# Side-chain changes in a minibinder against bacterial single-stranded DNA-binding protein

The target is a bacterial single-stranded DNA-binding protein.

Target sequence: MARSVNKVILVGNLGKDPEVRHLESGAAVANFPIATSESYKDRNSGELITNTDWHNIVLWRGLAEIAEKYLKKGDKVYIEGKIRNRSYQDQEGITKYITEIVGDNLVMMGKPETGAAGNHEGNSASGANPKVNEFTGESDDDDLPF

Starting binder: SDLVERFYDAAERGDASTLFPAIDLLIEVERRLRDPRLTRDLEEVIKAMYFEPGGERVLRRRRAEYRRAAQ

Folding the sequences together gives this model.
Amino acid sequence: MARSVNKVILVGNLGKDPEVRHLESGAAVANFPIATSESYKDRNSGELITNTDWHNIVLWRGLAEIAEKYLKKGDKVYIEGKIRNRSYQDQEGITKYITEIVGDNLVMMGKPETGAAGNHEGNSASGANPKVNEFTGESDDDDLPF
Amino acid sequence: SDLVERFYDAAERGDASTLFPAIDLLIEVERRLRDPRLTRDLEEVIKAMYFEPGGERVLRRRRAEYRRAAQ
């Protein structure tokens, strides 16, 4: 029996609204990209360099329903999950490689700040003081993160 | 049916680019064939291939069962 760890933890922003499907059983499936960025200072030029990576997230059942209801393009999210590496051949016969994250825990970390806040909106600086709403898939799923 | 085989072809690739195409085919199978047991089997294949380790074993078993029933 082989032992290994396949664990991913990401905090990033949605690149677009989640795409969702509902199966006849009622189970939902969601897919969306999130972006993570990091910055460093170039020692030679002094310029701030920002690198952004994109991650393809797939969600199942309760987590997919939460994504459908509560997540939009630009929202910050915490994701736990596992990596799935796949390949396929496109219509031209070229092999393409895809890395996906199968999510098993999702925490909403807030909305991006907008320039035109409504008169009912309080302190809403995204990333400076985010509100966190945690949702786990363990109540509806048989799958556990460990 | 040709739809069911197309479903299995898409699901056999098992990556995110085929996930919604496979689900869309599953939805069409349910609409046209109205067979709840078949629908449940195909949903099991989606769960196994896209969300669990070792899904190829489930896919191969279900596909073989389908083909035997269709002979």

All structures and binding outcomes described here come from computation, not from measurement.

## 1. E43D/F51V

With E43D/F51V in place, the binder is predicted to bind less well than the starting design, which remains the baseline. In the binder's third helix, Glu43 hydrogen-bonds to target Glu24 and Ser25, while Phe51 lies against target Val29, Val58, Leu59 and Trp60. Both replacements are smaller and may fall short of these partners, although the mutant has no reliable pose to confirm this.

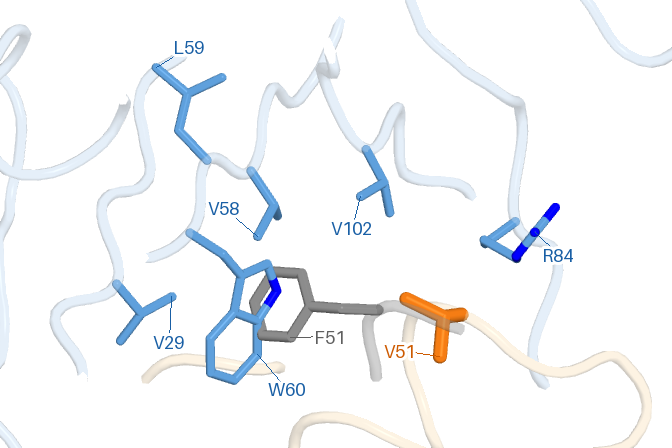
F51V near target Val29, Val58, Leu59 and Trp60, with the old side chain gray, the new one orange and target residues blue. Each close-up shows one of several predicted models, with close polar atoms joined by dashes; the text counts only contacts that most of the models share.

## 2. D24W/K47I

If D24W/K47I is introduced, predicted binding goes down. Tryptophan cannot reproduce the salt bridge from Asp24, in the binder's second helix, to target Arg21. Isoleucine replaces Lys47, which rests on target Trp60. The mutant's placement is uncertain, and either change could be responsible.

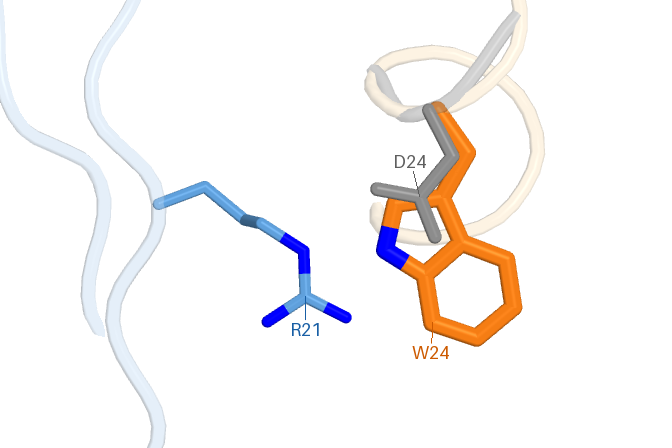
D24W beside target Arg21, overlaid on the baseline pose.

## 3. F20L/F51W

Predicted affinity after F20L/F51W stands below that of the baseline. Binder Phe20 covers a target strand surface that includes Glu19, Arg21, Val29 and Asn31. Leucine offers less area there, while tryptophan at binder position 51 may crowd target Trp60. Without a dependable model of the complex, both explanations are tentative.

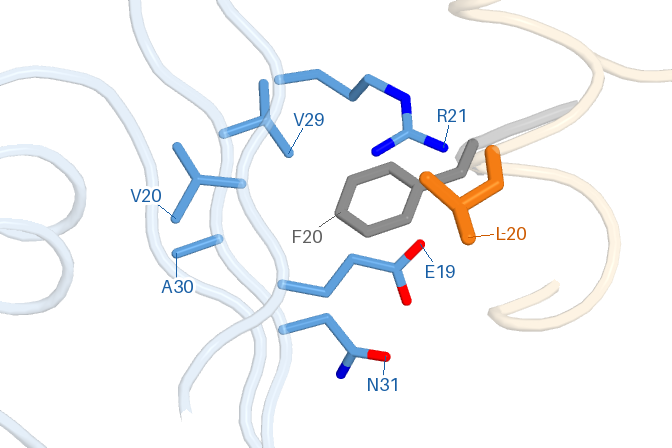
F20L overlaid on the baseline pose, near target Glu19, Arg21, Val29 and Asn31.

## 4. A16G/F20M

The A16G/F20M mutant is predicted to bind more strongly and becomes the baseline. Binder loop residue 16 gives up its backbone hydrogen bond to target Glu100 and only grazes Tyr88 and Ile98. Met20 keeps phenylalanine's contacts with target Glu19, Arg21 and Asn31 but leaves Val20, Val29 and Ala30.

Elsewhere, binder Leu26 and Glu30 reach target Leu23, and binder Arg34 forms a salt bridge with target Glu24. The flexibility of glycine and methionine may let the second helix settle differently, though their contributions cannot be separated.

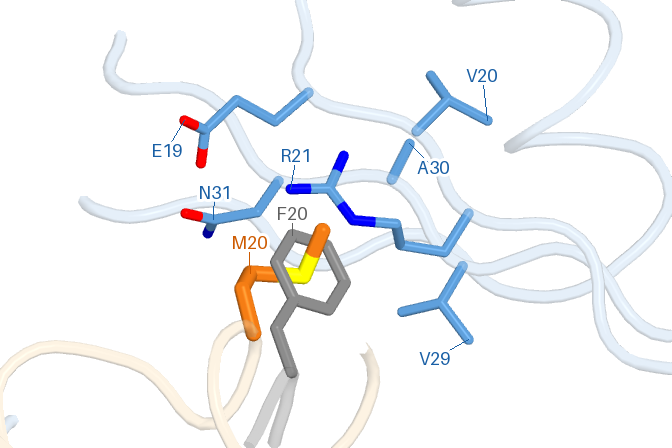
F20M among target Glu19, Val20, Arg21, Val29, Ala30 and Asn31.

## 5. R13M/E43R

R13M/E43R severely compromises predicted affinity, and no convincing pose emerges. Arg13, in the binder's first helix, only brushes target Tyr88, Gln89 and Gln91. Binder Glu43 lies against target Leu23 and hydrogen-bonds to Ser25, so replacing it with a longer, oppositely charged residue is the likelier cause.

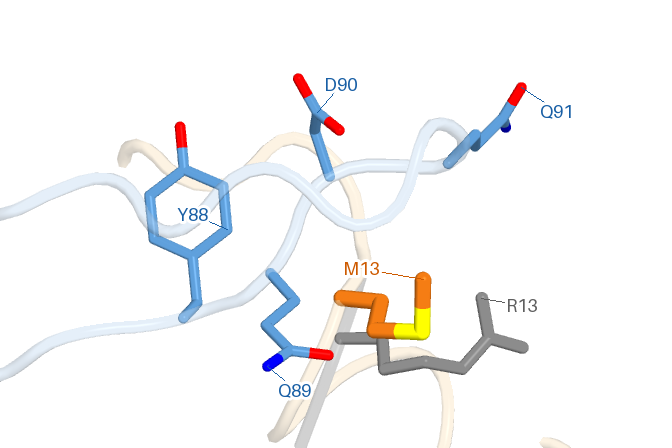
R13M beside target Tyr88, Gln89, Asp90 and Gln91.

## 6. D24W/E30T

With D24W/E30T, the binder is expected to bind far worse and cannot be placed with confidence. The binder's salt bridge to target Arg21 again becomes impossible. Threonine may also be too short to replace binder Glu30, which contacts target Leu23 and hydrogen-bonds to the backbone of target Glu24 despite their like charges.

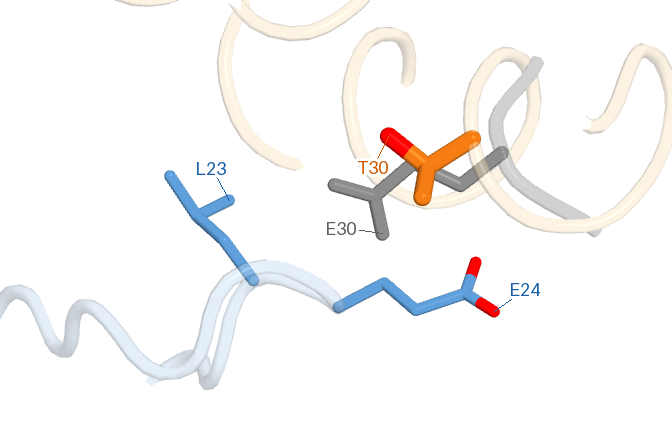
E30T beside target Leu23 and Glu24.

## 7. K47Q/Y50H

If K47Q/Y50H is made, predicted binding rises sharply, and this mutant becomes the baseline. Binder Lys47 pairs with target Asp143 but sits close to the positive Arg61. Neutral Gln47 gives up that salt bridge, stays against Trp60 and hydrogen-bonds to Arg61. Binder His50 retains tyrosine's contacts with target Val58, Trp60 and Arg84, and adds packing on Val102 and hydrogen bonds to Trp60 and Glu100.

Binder Ser17 and Thr18 gain backbone hydrogen bonds to target Asn56 and Arg86, while the binder's Arg34 salt bridge disappears. Relieved repulsion and better-placed polar groups plausibly both contribute.

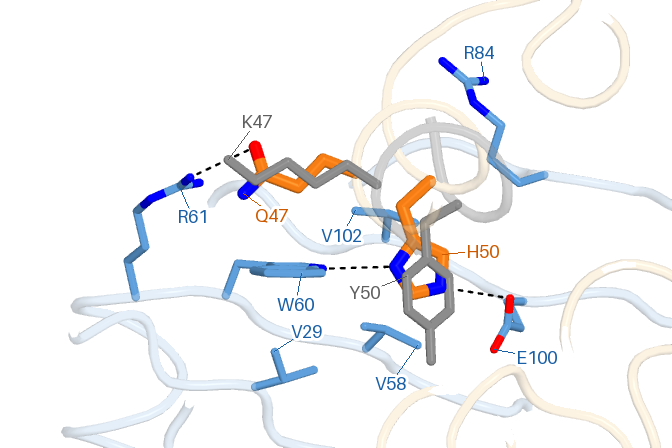
Y50H and K47Q with target Val58, Trp60, Arg61, Arg84, Glu100 and Val102.

## 8. E30T/I46E

Predicted affinity after E30T/I46E falls far below the baseline, with no trustworthy pose. Besides shortening binder Glu30, the mutant puts a carboxylate where binder Ile46 meets target Trp60. Burying a charge against that ring is probably costly.

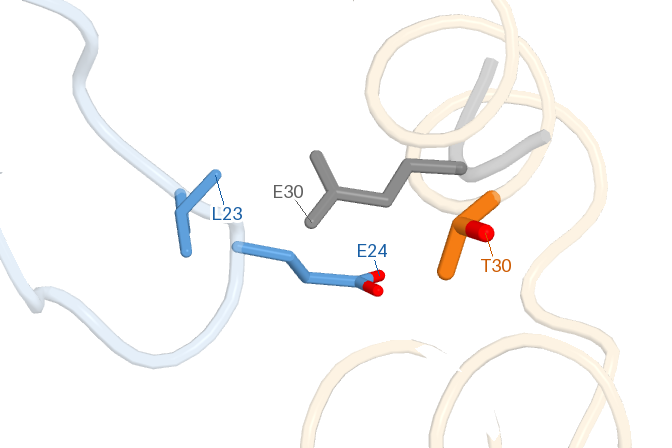
E30T overlaid on the baseline pose beside target Leu23 and Glu24.

## 9. H50Y/F51Y

For H50Y/F51Y, computed binding is much weaker than the baseline's. Binder Tyr50 keeps the packing and a hydrogen bond to target Glu100 but loses the bond to Trp60. Binder Tyr51 makes the same contacts as phenylalanine. Binder Ser17, Thr39 and Gln47 also lose hydrogen bonds, suggesting that the larger rings shift the wider interface.

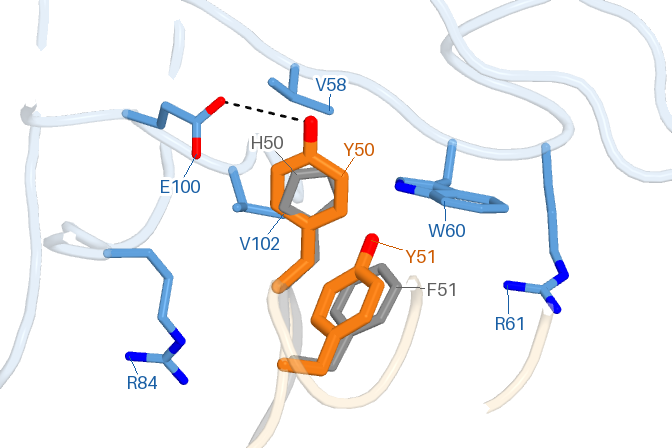
H50Y and F51Y with target Val58, Trp60, Arg84, Glu100 and Val102.

## 10. R40D/E52F

R40D/E52F greatly reduces predicted affinity and leaves the pose unresolved. Binder Arg40 has no persistent target partner, and binder loop residue Glu52 only skims target Arg84. These contacts do not explain so large a loss.

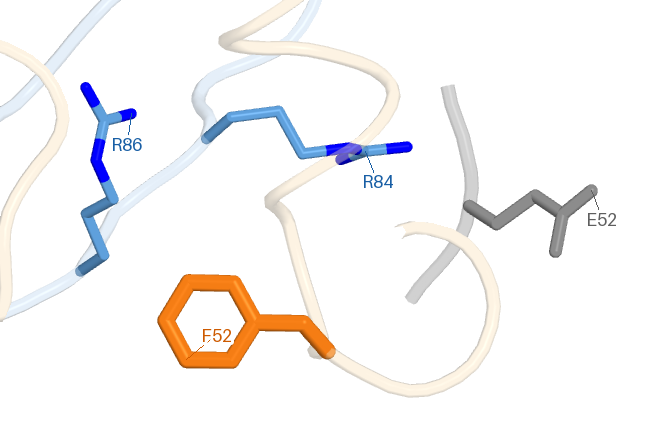
E52F overlaid on the baseline pose near target Arg84 and Arg86.

## 11. S17E/E30D

Carrying S17E/E30D, the binder is predicted to bind worse. Binder Glu17 keeps the backbone hydrogen bond to target Asn56. Binder Asp30 stays near the negative charge of target Glu24 but loses the bond to its backbone and the contact with Leu23. Binder Thr39 also loses its bond to Glu24. The shorter acid appears to keep the repulsion without the compensation.

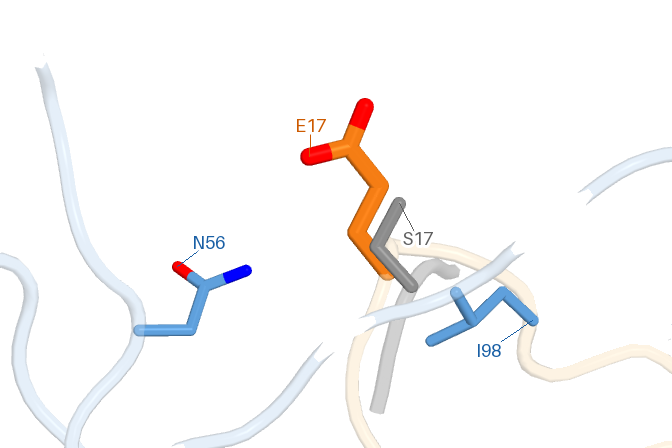
S17E near target Asn56 and Ile98.

## 12. R13V/E56L

If R13V/E56L is introduced, modelled binding declines. Binder Val13 still rests on target Tyr88. In the fourth helix, binder Glu56 lies against target Arg86, whereas leucine only grazes Ser87. Removing an acid from beside that arginine may account for the decline.

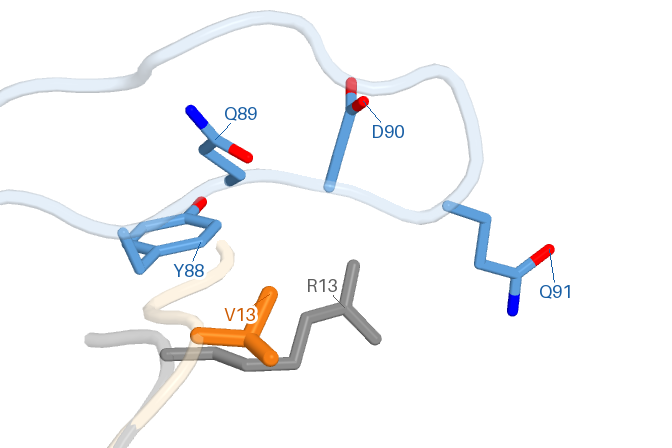
R13V beside target Tyr88, Gln89, Asp90 and Gln91.

## 13. D24S/E43M

Expected affinity after D24S/E43M lies far below the baseline, and the binder has no settled position. Serine lacks the charge to pair with target Arg21, and methionine is a poor substitute for glutamate as a hydrogen-bond partner to target Ser25. Two polar anchors are probably lost together.

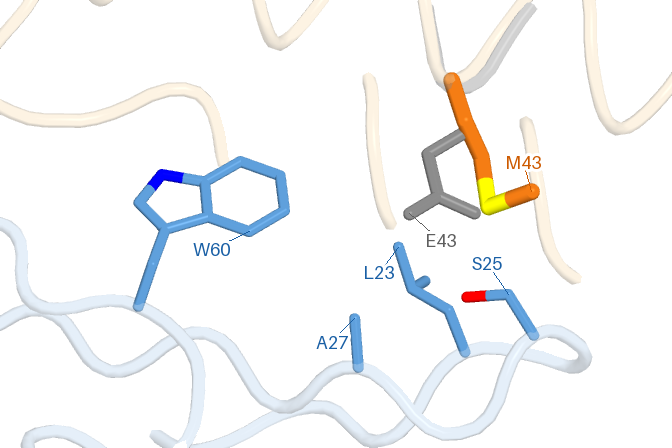
E43M overlaid on the baseline pose near target Leu23, Ser25, Ala27 and Trp60.

## 14. T39S/H50Y

The T39S/H50Y mutant is predicted to bind much more weakly. Binder Ser39 loses threonine's hydrogen bond to target Glu24. Binder Tyr50 preserves the packing but bonds to neither target Trp60 nor Glu100, and the backbone bonds from binder Ser17 and Thr18 disappear. Packing alone seems insufficient at position 50.

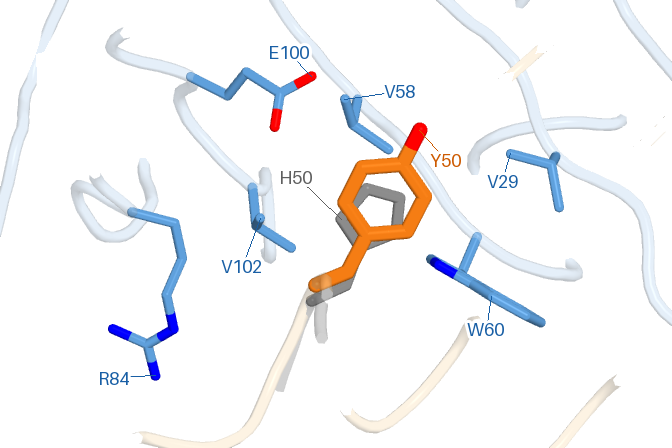
H50Y with target Val58, Trp60, Arg84, Glu100 and Val102.

## 15. P36K/Q47W

P36K/Q47W markedly lowers predicted affinity. Binder residue 36 hardly reaches target Glu24 as either proline or lysine. Binder Trp47 lies against target Trp60 and Arg61 but lacks glutamine's hydrogen bond to Arg61, and binder Ser17 loses its bond to target Asn56. Added bulk may be a poor exchange for a polar partner.

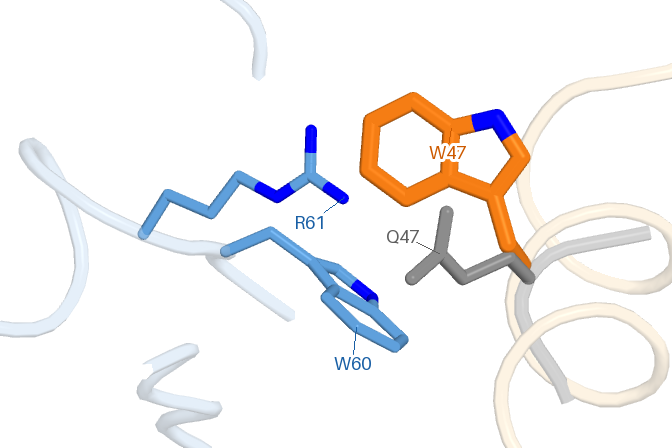
Q47W beside target Trp60 and Arg61.

## 16. D15T/D24T

With D15T/D24T, the binder is expected to bind far less well and lacks a credible pose. Binder Asp15 has no lasting target contact in the baseline, so suspicion falls on the loss of binder Asp24 and its salt bridge to target Arg21.

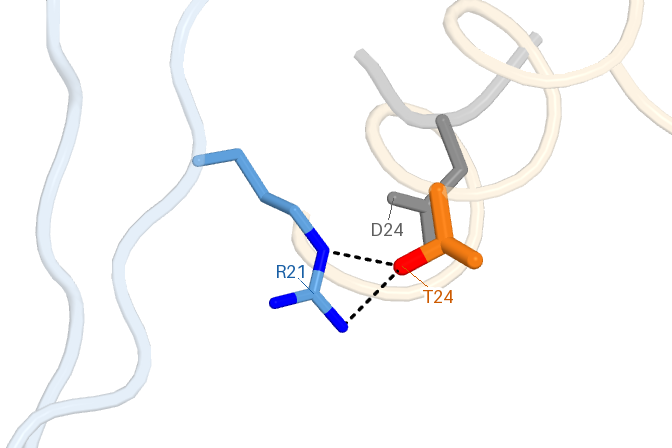
D24T beside target Arg21.

## 17. L19Q/M49E

If L19Q/M49E is made, predicted binding drops steeply. Binder Gln19 keeps leucine's packing on target Arg86 and its backbone bond to Glu100. Binder residue 49 remains marginal to target Arg84 and Arg86. The contacts leave the drop unexplained, although losing hydrophobic side chains could disturb the binder's own packing.

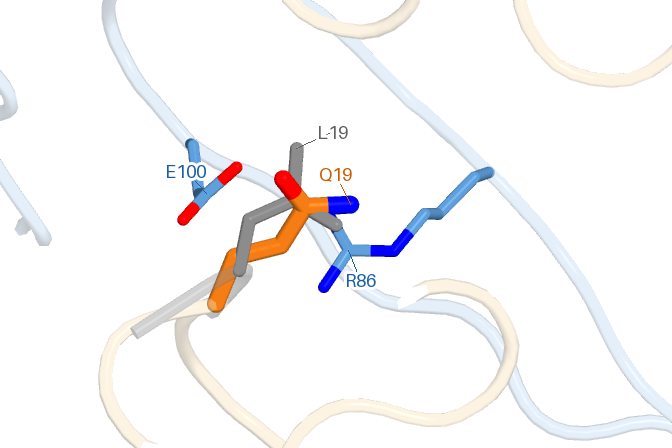
L19Q near target Arg86 and Glu100.

## 18. E30Q/H50F

Predicted affinity after E30Q/H50F stands far below the baseline. Binder Gln30 removes the repulsion with target Glu24 and keeps the bond to its backbone, but leaves Leu23. Binder Phe50, whose ring lacks polar atoms, abandons target Val58, Trp60, Glu100 and Val102 for Arg86. Binder Ser17 and Thr18 lose their backbone bonds, and new contacts from binder Leu19, Gln47 and Phe51 apparently fail to compensate.

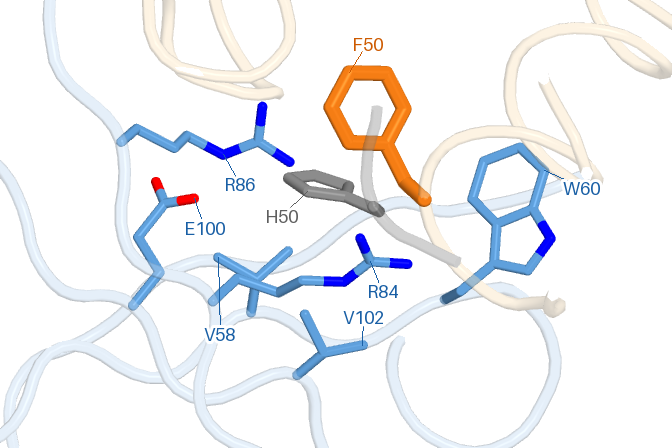
H50F with target Val58, Trp60, Arg86, Glu100 and Val102.

## 19. S17G/T18R

For S17G/T18R, computed binding is stronger than the baseline's, and both changes are retained. In the binder loop, Gly17 switches its backbone hydrogen bond from target Asn56 to Arg86, previously the partner of Thr18. Binder Arg18 forms a salt bridge with target Glu19 and a hydrogen bond to Asn31.

Binder Pro53 gains contact with target Arg84, while binder Leu19 and His50 lose backbone bonds and Arg13 leaves target Tyr88. Glycine may let the loop turn so that arginine reaches its partners, but neither change is tested alone.

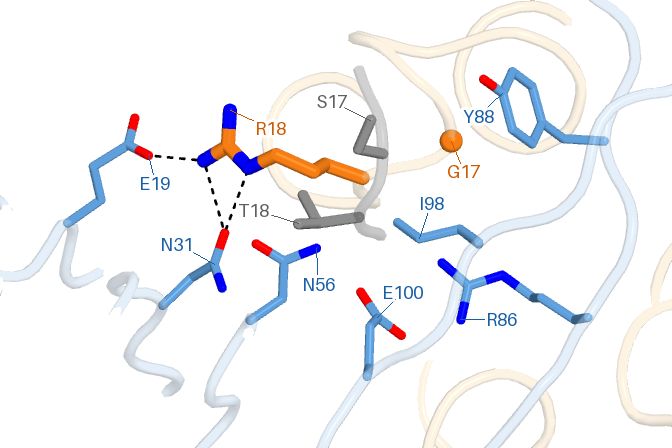
T18R and S17G with target Glu19, Asn31, Asn56 and Arg86.

## The resulting design and what the predictions favor

The best design combines A16G/S17G/T18R/F20M/K47Q/Y50H. Its interface is modelled with confidence, and it is predicted to bind far better than the starting binder.

Final binder: SDLVERFYDAAERGDGGRLMPAIDLLIEVERRLRDPRLTRDLEEVIQAMHFEPGGERVLRRRRAEYRRAAQ

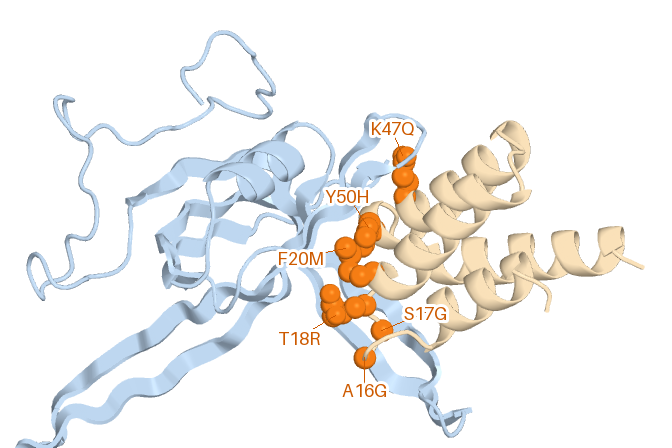
The final complex, with the target pale blue, the binder pale orange and side chains that differ from the start as orange spheres.

Because every mutant carries paired changes, preferences at single positions are inferences. Around target Trp60, the predictions favor hydrophobic Ile46 and Phe51 in the binder, neutral, polar Gln47, and His50, which both packs and hydrogen-bonds. Gln47's bond to target Arg61 and His50's to Glu100 are absent from the final model, so the Trp60 contacts appear the more durable.

Along target residues 19 to 31, the predictions favor binder Arg18 opposite Glu19, flexible Met20 across the strands, and Asp24 opposite Arg21. Full-length glutamates at binder positions 30 and 43, supported by Thr39, hold the target's Leu23 to Ser25 segment. Binder Gly16 and Gly17 allow backbone bonds to target Tyr88 and Arg86, while binder Leu19, Met49 and Glu56 lie against Arg86.

The changes to avoid are those that remove the charge at binder position 24, shorten or replace Glu30 or Glu43, put an acid at 46, place larger rings at 47, 50 or 51, or make 19 and 49 polar together. Even binder residues with little target contact, such as Arg40 and Glu52, cannot be assumed free to vary.